Scientist: The target is a DUF6915 domain-containing protein, with this sequence: MSHPYHHAQSSARKYGGVPEDYLEIHSWFDGSKSQMANFRHRALRHHAFGIFEMEALFGTTLVNSAGKAIPTRFIGEQHVREDCGGIIPSAQDWLRGIPSKPWMNVGRLADDIVRVPMGEAPDLSVETWRAAVAACETTLGHRDWADRIETMLTGQSAPISY

The starting design is an 84-residue minibinder: GATLFILDIPVDEESDDSEEELYAKAAKSVARFFLLIEQKIAKIKNPEKREEKLDEAEELLDEIEEKLEDGDYNMTYELEIDDD

Here is the predicted structure of the unmutated complex.
């Protein structure tokens, strides 16, 4: 993990000026450490949306001590790339693996919440699926998805690995 | 009443499952998701509202199929259905 000053030194090597020109931006990205004791704090700010929030706070342009105008987005992108293995993740990239929890849905108007997780679903056979489709056919008509999902259940659409 | 249906397929990057095992598990979850939502949609009395939800469900399936074809099994989708 890089201390914000290490990022600021890197910015000064790349864009000129002194590390202090960039330190406030880099410190902002790492300020989420106060909320989490480990590198996962980066999920709060180290992504494309976090860079846009940085621009909203610091403006679109930074003038360094040498008089050079630098887009603040470049400084934010540099910080995130340095901490994320050269890439700029989306916020969704960080959040993708987080299971839904009941409290995340508090305040919705729905009377009930039904979750379908992977691996905990009852063993659903093709026969059960066909029966469910047939039970609804009088009301819904024949739905194209009936055949599409049946094909998924038989495994005929599985991707070919190379 | 209103029900919020959630398809939530988080795949642990450290899973030992093969591609075929992951696909099979995802397919069963998708089938159960659609089994549940079609039963709820069938209870909608207003035909125009019912058709709107059918269209929304088909759009979700299109997205799910694209994810599965790409070998991407991490997905979260929601559909709220009020059968009043």
């Amino acid at each position: 993990m890089s201390h914000p000053y290490h990022h600021a030194q890197s910015s000064a090597r790349k864009y000129g000026g002194v590390p202090e020109d960039y330190l406030e931006i880099h410190s902002w990205f790492d300020g989420s450490k106060s909320q989490m004791a480990n590198f996962r704090h980066r999920a709060l700010r180290h992504h494309a949306f976090g860079i846009f929030e940085m621009e909203a706070l610091f403006g679109t342009t930074l003038v360094n001590s040498a008089g050079k105008a630098i887009p603040t987005r470049f400084i934010g992108e540099q910080h995130v790339r340095e901490d994320c293995g050269g890439i700029i993740p989306s916020a969704q990239d960080w959040l993708r693996g987080i299971p839904s929890k009941p409290w995340m849905n508090v305040g919705r108007l729905a009377d009930d919440i039904v979750r379908v997780p992977m691996g905990e679903a009852p063993d659903l056979s093709v026969e059960t699926w066909r029966a469910a489709v047939a039970a609804c056919e009088t009301t819904l008509g024949h739905r194209d998805w009936a055949d599409r999902i049946e094909t998924m259940l038989t495994g005929q659409s599985a991707p070919i690995s190379y | 009443g209103a029900t919020l249906f959630i398809l939530d397929i988080p795949v642990d990057e450290e899973s030992d499952d093969s591609e075929e095992e992951l696909y099979a598990k995802a397919a069963k979850s998708v089938a159960r998701f659609f089994l549940l939502i079609e039963q709820k949609i069938a209870k909608i009395k207003n035909p125009e509202k019912r058709e709107e939800k059918l269209d929304e469900a088909e759009e979700l399936l299109d997205e799910i199929e694209e994810k599965l074809e790409d070998g991407d099994y991490n997905m979260t989708y929601e559909l709220e259905i009020d059968d009043d």

How does it sit?

Colleague: Its first strand pairs with the target's strand through backbone hydrogen bonds to Asp112, Val114 and Val116. Its two helices cover a hydrophobic target surface that includes Trp129, Trp145, Ile149 and Met152, and binder Asp62 and Glu65 form salt bridges with target Arg148. All structures and outcomes here are computed, not measured, and may be mistaken.

Scientist: Binder Ala31, in the first helix, rests against target Leu124 and Leu153. Is leucine in place of Ala31 worth it?

Colleague: Probably not; binding is predicted to fall sharply. No reliable bound arrangement emerges, so the new contacts are unknown. Leucine may simply not fit where alanine's methyl group does. The starting sequence remains the working design.

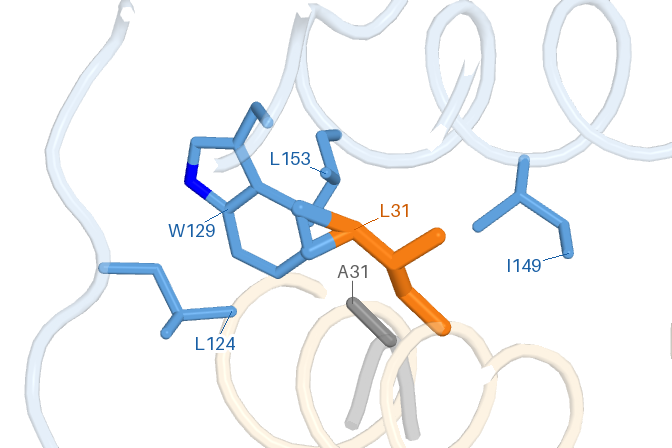
Leucine in place of binder Ala31, with the old side chain gray, the new one orange, and target Leu124, Trp129, Ile149 and Leu153 blue. Here and below, any dashes link polar atoms that lie close in one sampled model; some don't hold up in repeat predictions, and the text doesn't count them.

Scientist: Binder Ala2, in the first strand, touches target Ala110 and forms backbone hydrogen bonds with Asp111 and Asp112. What is the predicted binding consequence of lysine in place of Ala2?

Colleague: None. Lysine keeps those contacts, probably because backbone pairing asks little of this side chain.

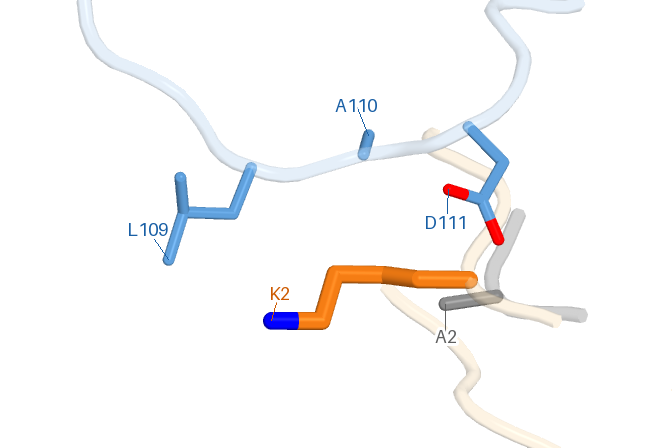
Lysine in place of binder Ala2, beside target Leu109, Ala110 and Asp111.

Scientist: Binder Leu61, in the second helix, lies against target Trp145, Arg148 and Ile149. Is the variant with isoleucine in place of Leu61 worse at binding than the working design?

Colleague: Yes, it is predicted to be worse. Isoleucine keeps Trp145 and Arg148 but misses Ile149, and binder Glu38 loses its hydrogen bond to target Trp145. Isoleucine is the same size as leucine but branches nearer the backbone, so shape is the likely problem.

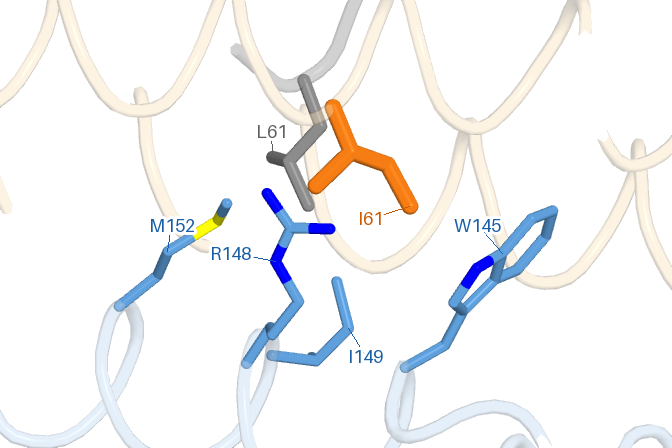
Isoleucine in place of binder Leu61, with target Trp145, Arg148, Ile149 and Met152.

Scientist: Back to binder Ala2, next to target Ala110. Which direction does binding move with serine in place of Ala2?

Colleague: Nowhere; it is expected to stay flat. Serine gives up the Ala110 contact and adds a hydrogen bond to the backbone of target Asp111. The strand pairing survives, which seems to matter more.

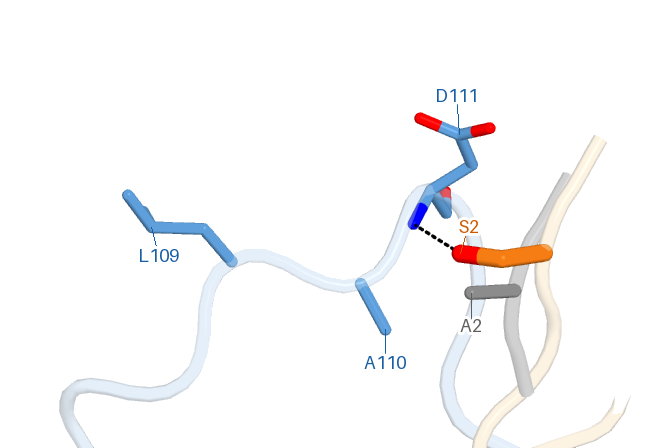
Serine in place of binder Ala2, near target Leu109, Ala110 and Asp111.

Scientist: I'm thinking about arginine in place of Ala2, the same binder residue alongside target Ala110, Asp111 and Asp112. Worth it?

Colleague: Not for binding; no change is expected. Arginine reproduces alanine's contacts and forms no salt bridge with the nearby aspartates. As with lysine and serine, the backbone appears to do the work.

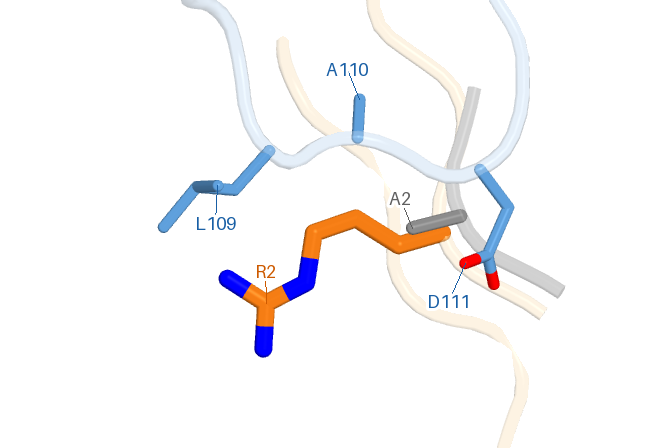
Arginine in place of binder Ala2, with target Leu109, Ala110 and Asp111.

Scientist: Binder Ser29, in the first helix, hydrogen-bonds to the backbone of target Pro117. Give me a verdict on the predicted effect on binding of alanine in place of Ser29.

Colleague: None. Alanine lacks the hydroxyl and only grazes target Val116, Pro117 and Met118, which suggests that the hydrogen bond is dispensable.

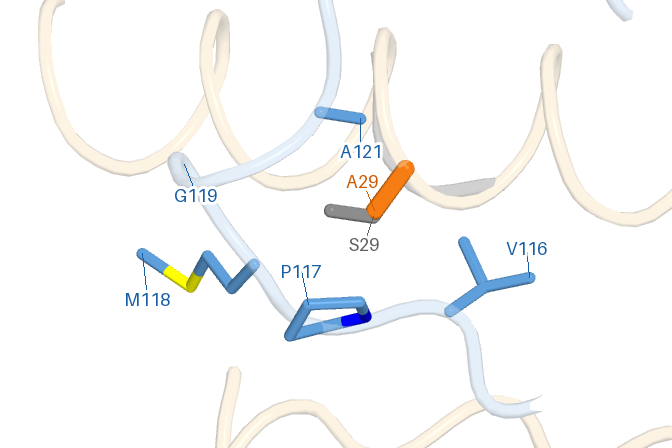
Alanine in place of binder Ser29, near target Val116, Pro117 and Met118.

Scientist: Phenylalanine in place of Ser29 also removes the binder hydroxyl that reaches target Pro117, and adds a ring. Does that bind worse than the working design?

Colleague: No, it is predicted to be equivalent. The ring meets target Val116, Pro117, Glu120, Ala121 and Pro122, while binder Ile9 and Leu22 lose contact with target Met118. The gains and losses may cancel.

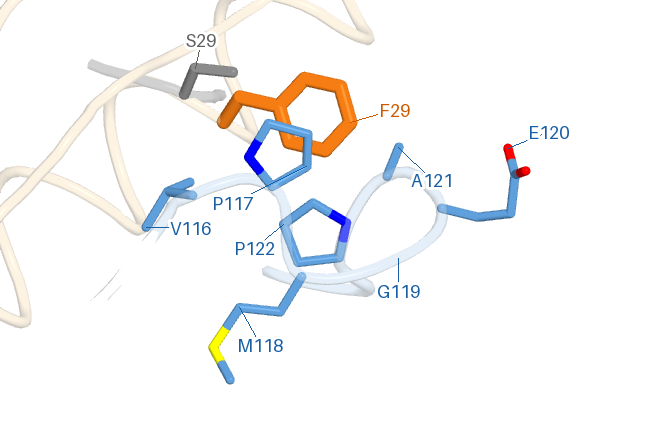
Phenylalanine in place of binder Ser29, along the target stretch from Val116 to Pro122.

Scientist: Take binder Leu61 again, against target Trp145, Arg148 and Ile149. Which way does binding move with valine in place of Leu61?

Colleague: Downward, in the prediction. Of those partners, valine retains only Trp145. Like isoleucine, it branches at the beta carbon and is less comfortable in a helix, so this site probably favors leucine's shape and reach.

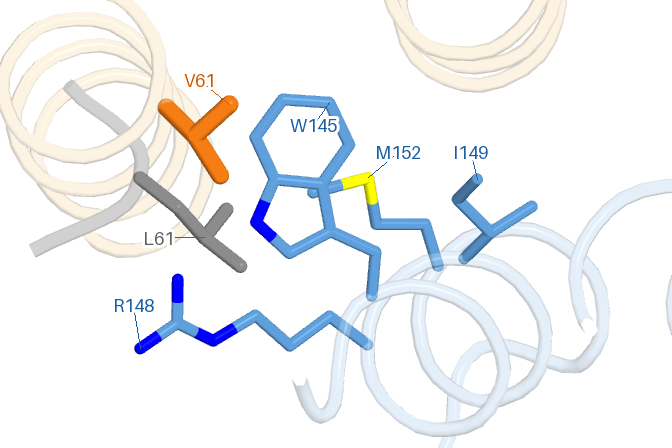
Valine in place of binder Leu61, with target Trp145, Arg148, Ile149 and Met152.

Scientist: What about tyrosine in place of Ala31, where the binder meets target Leu124 and Leu153? Worth it?

Colleague: Probably not; binding is predicted to fall. Tyrosine keeps those neighbors and adds target Trp129 and Ile149, but binder Phe34 and Leu35 lose their contact with Trp129. Both replacements suggest that bulk here disturbs the surrounding fit. Size cannot be the whole story, since the smaller leucine fares worse.

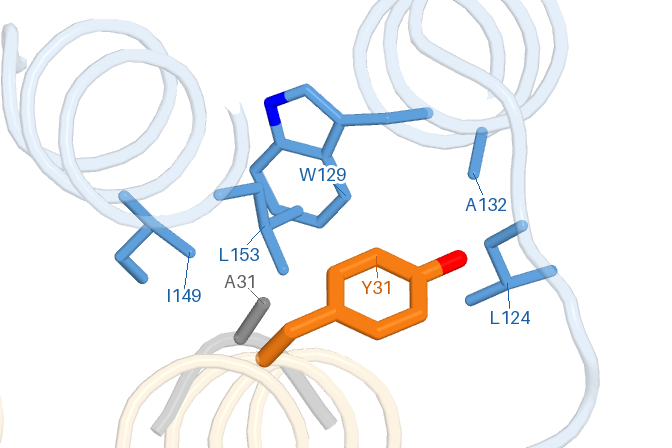
Tyrosine in place of binder Ala31, among target Leu124, Trp129, Ile149 and Leu153.

Scientist: Binder Leu7, in the first strand, leans on target Val116. What binding change is predicted for phenylalanine in place of Leu7?

Colleague: None. The ring only brushes Val116, while binder Val30 picks up target Ile149. Close packing at position 7 may be unnecessary. The working design is still the starting sequence.

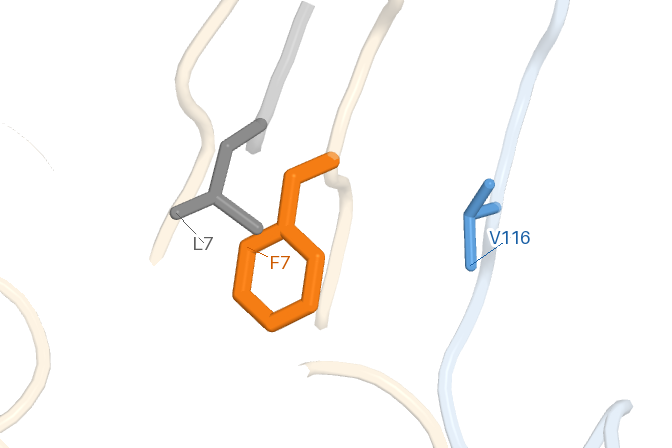
Phenylalanine in place of binder Leu7, beside target Val116.

Scientist: Binder Pro10 sits in a loop and makes only glancing contact with target Gly97. Is binding worse with asparagine in place of Pro10?

Colleague: No, it is predicted to be better, and this mutation joins the working design. Asparagine itself hardly reaches target Met118, so its own contacts don't explain the gain. Elsewhere, binder Lys25 meets target Gly119, binder Ser29 hydrogen-bonds to that glycine's backbone, and binder Val30 contacts target Ile149. Removing proline's backbone constraint may let the binder settle differently, though each of those contacts also appears in rounds with no gain.

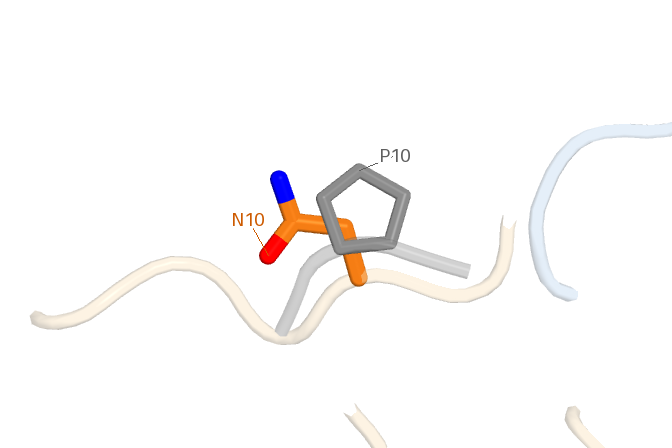
Asparagine in place of binder Pro10, with the old binder overlaid on the new pose and no target residue near enough to draw.

Scientist: In this working design, Glu58 on the binder's second helix lies against target Trp145 and forms a salt bridge with Arg148, close to the like charge of Asp144. Which direction does binding take with aspartate in place of Glu58?

Colleague: Downward, as modelled, so glutamate stays. Aspartate hydrogen-bonds to Trp145 but loses the packing and the salt bridge while remaining near Asp144. The shorter side chain probably keeps the repulsion without reaching the compensating positive charge.

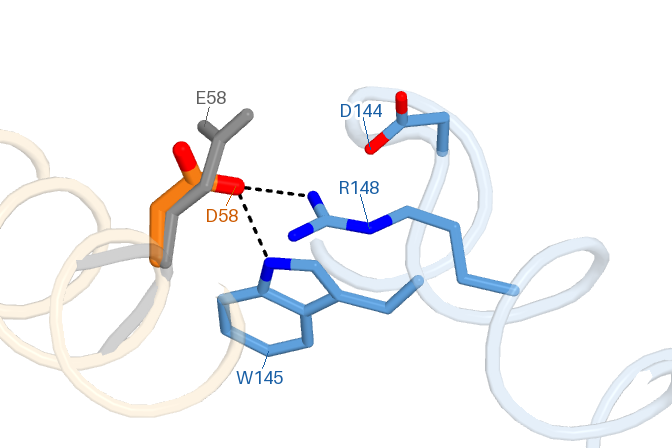
Aspartate in place of binder Glu58, with the old binder overlaid on the new pose beside target Asp144, Trp145 and Arg148.

Scientist: Binder Glu38, in the first helix, now touches target Cys136 and forms a salt bridge with Arg143. Is methionine in place of Glu38 worth it?

Colleague: Not for binding; no change is expected, and it is not carried forward. Methionine nestles among target Trp129, Ala132, Val133, Cys136 and Leu140, while binder Glu51 takes over the pairing with target Arg143. Some packing is lost elsewhere, including binder Val30 against target Ile149, which may offset the new hydrophobic contact.

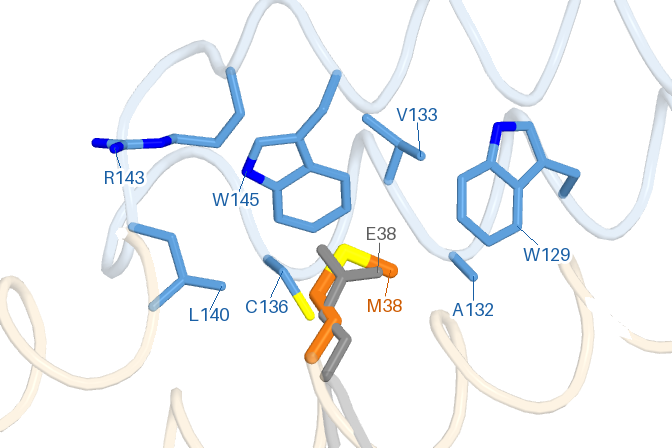
Methionine in place of binder Glu38, among target Trp129, Ala132, Val133, Cys136, Leu140 and Arg143.

Scientist: Binder Glu63, in the second helix, has no lasting contact with the target. A verdict on the predicted binding consequence of serine in place of Glu63?

Colleague: None. Serine finds no stable partner either, so this position probably contributes little to the interface. Glutamate stays.

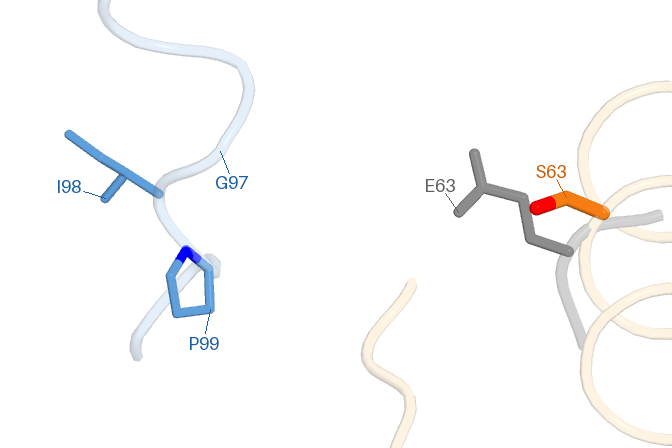
Serine in place of binder Glu63, with target Gly97, Ile98 and Pro99.

Scientist: Binder Phe34, in the first helix, presses against target Trp129, Trp145 and Ile149. Does isoleucine in place of Phe34 leave binding worse than in the working design?

Colleague: No, binding is predicted to be better, and the mutation is kept. Isoleucine holds on to Ile149 alone, but binder Ala31 now reaches target Trp129, binder Ala26 meets target Met118, and binder Tyr23 hydrogen-bonds to the backbone of target Met152. Some contacts go, including binder Ala31 with target Leu124. Removing the ring plausibly lets the helix seat better along its length.

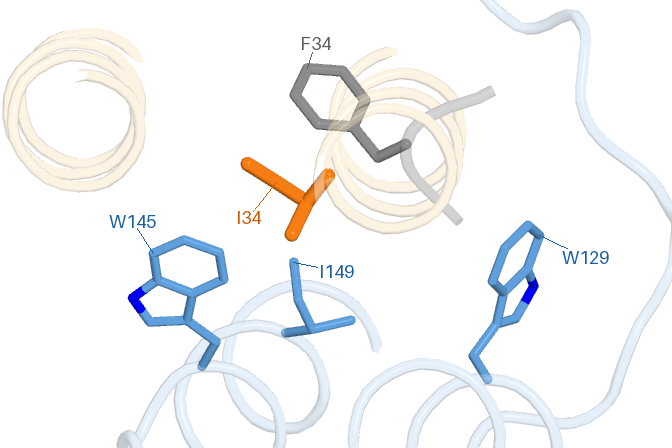
Isoleucine in place of binder Phe34, with target Trp129, Trp145 and Ile149.

Scientist: Which design is best overall?

Colleague: The one with asparagine in place of Pro10 and isoleucine in place of Phe34. It is predicted to bind far better than the start, with a confidently modelled interface. Its sequence is: GATLFILDINVDEESDDSEEELYAKAAKSVARFILLIEQKIAKIKNPEKREEKLDEAEELLDEIEEKLEDGDYNMTYELEIDDD

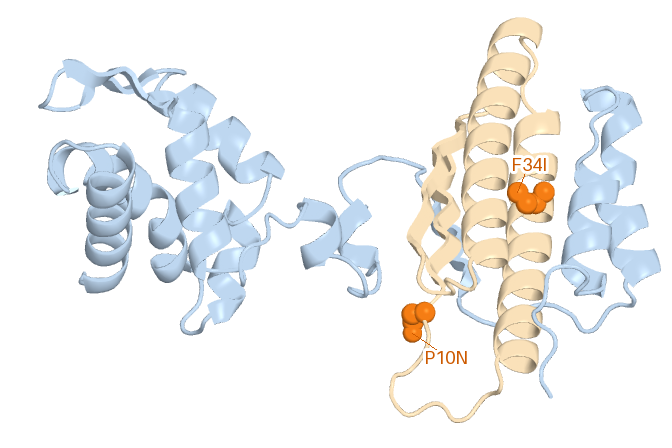
The whole final complex, with the target pale blue, the binder pale orange, and binder Asn10 and Ile34 as orange spheres.

Scientist: So what does this target want from a binder?

Colleague: The predictions favor a strand paired with target Asp112, Val114 and Val116, plus helices that fit its hydrophobic surface closely. On the binder, that means a small alanine at 31, isoleucine over phenylalanine at 34, and leucine at 61 against target Trp145. They favor glutamate at binder position 58, long enough to reach target Arg143 and Arg148, and asparagine over proline in the loop at 10.

Binder positions 2, 7, 29, 38 and 63 accept the replacements tried without a predicted gain, even when contacts are added. The predictions argue against bulk at 31, beta-branched side chains at 61 and a shortened acid at 58.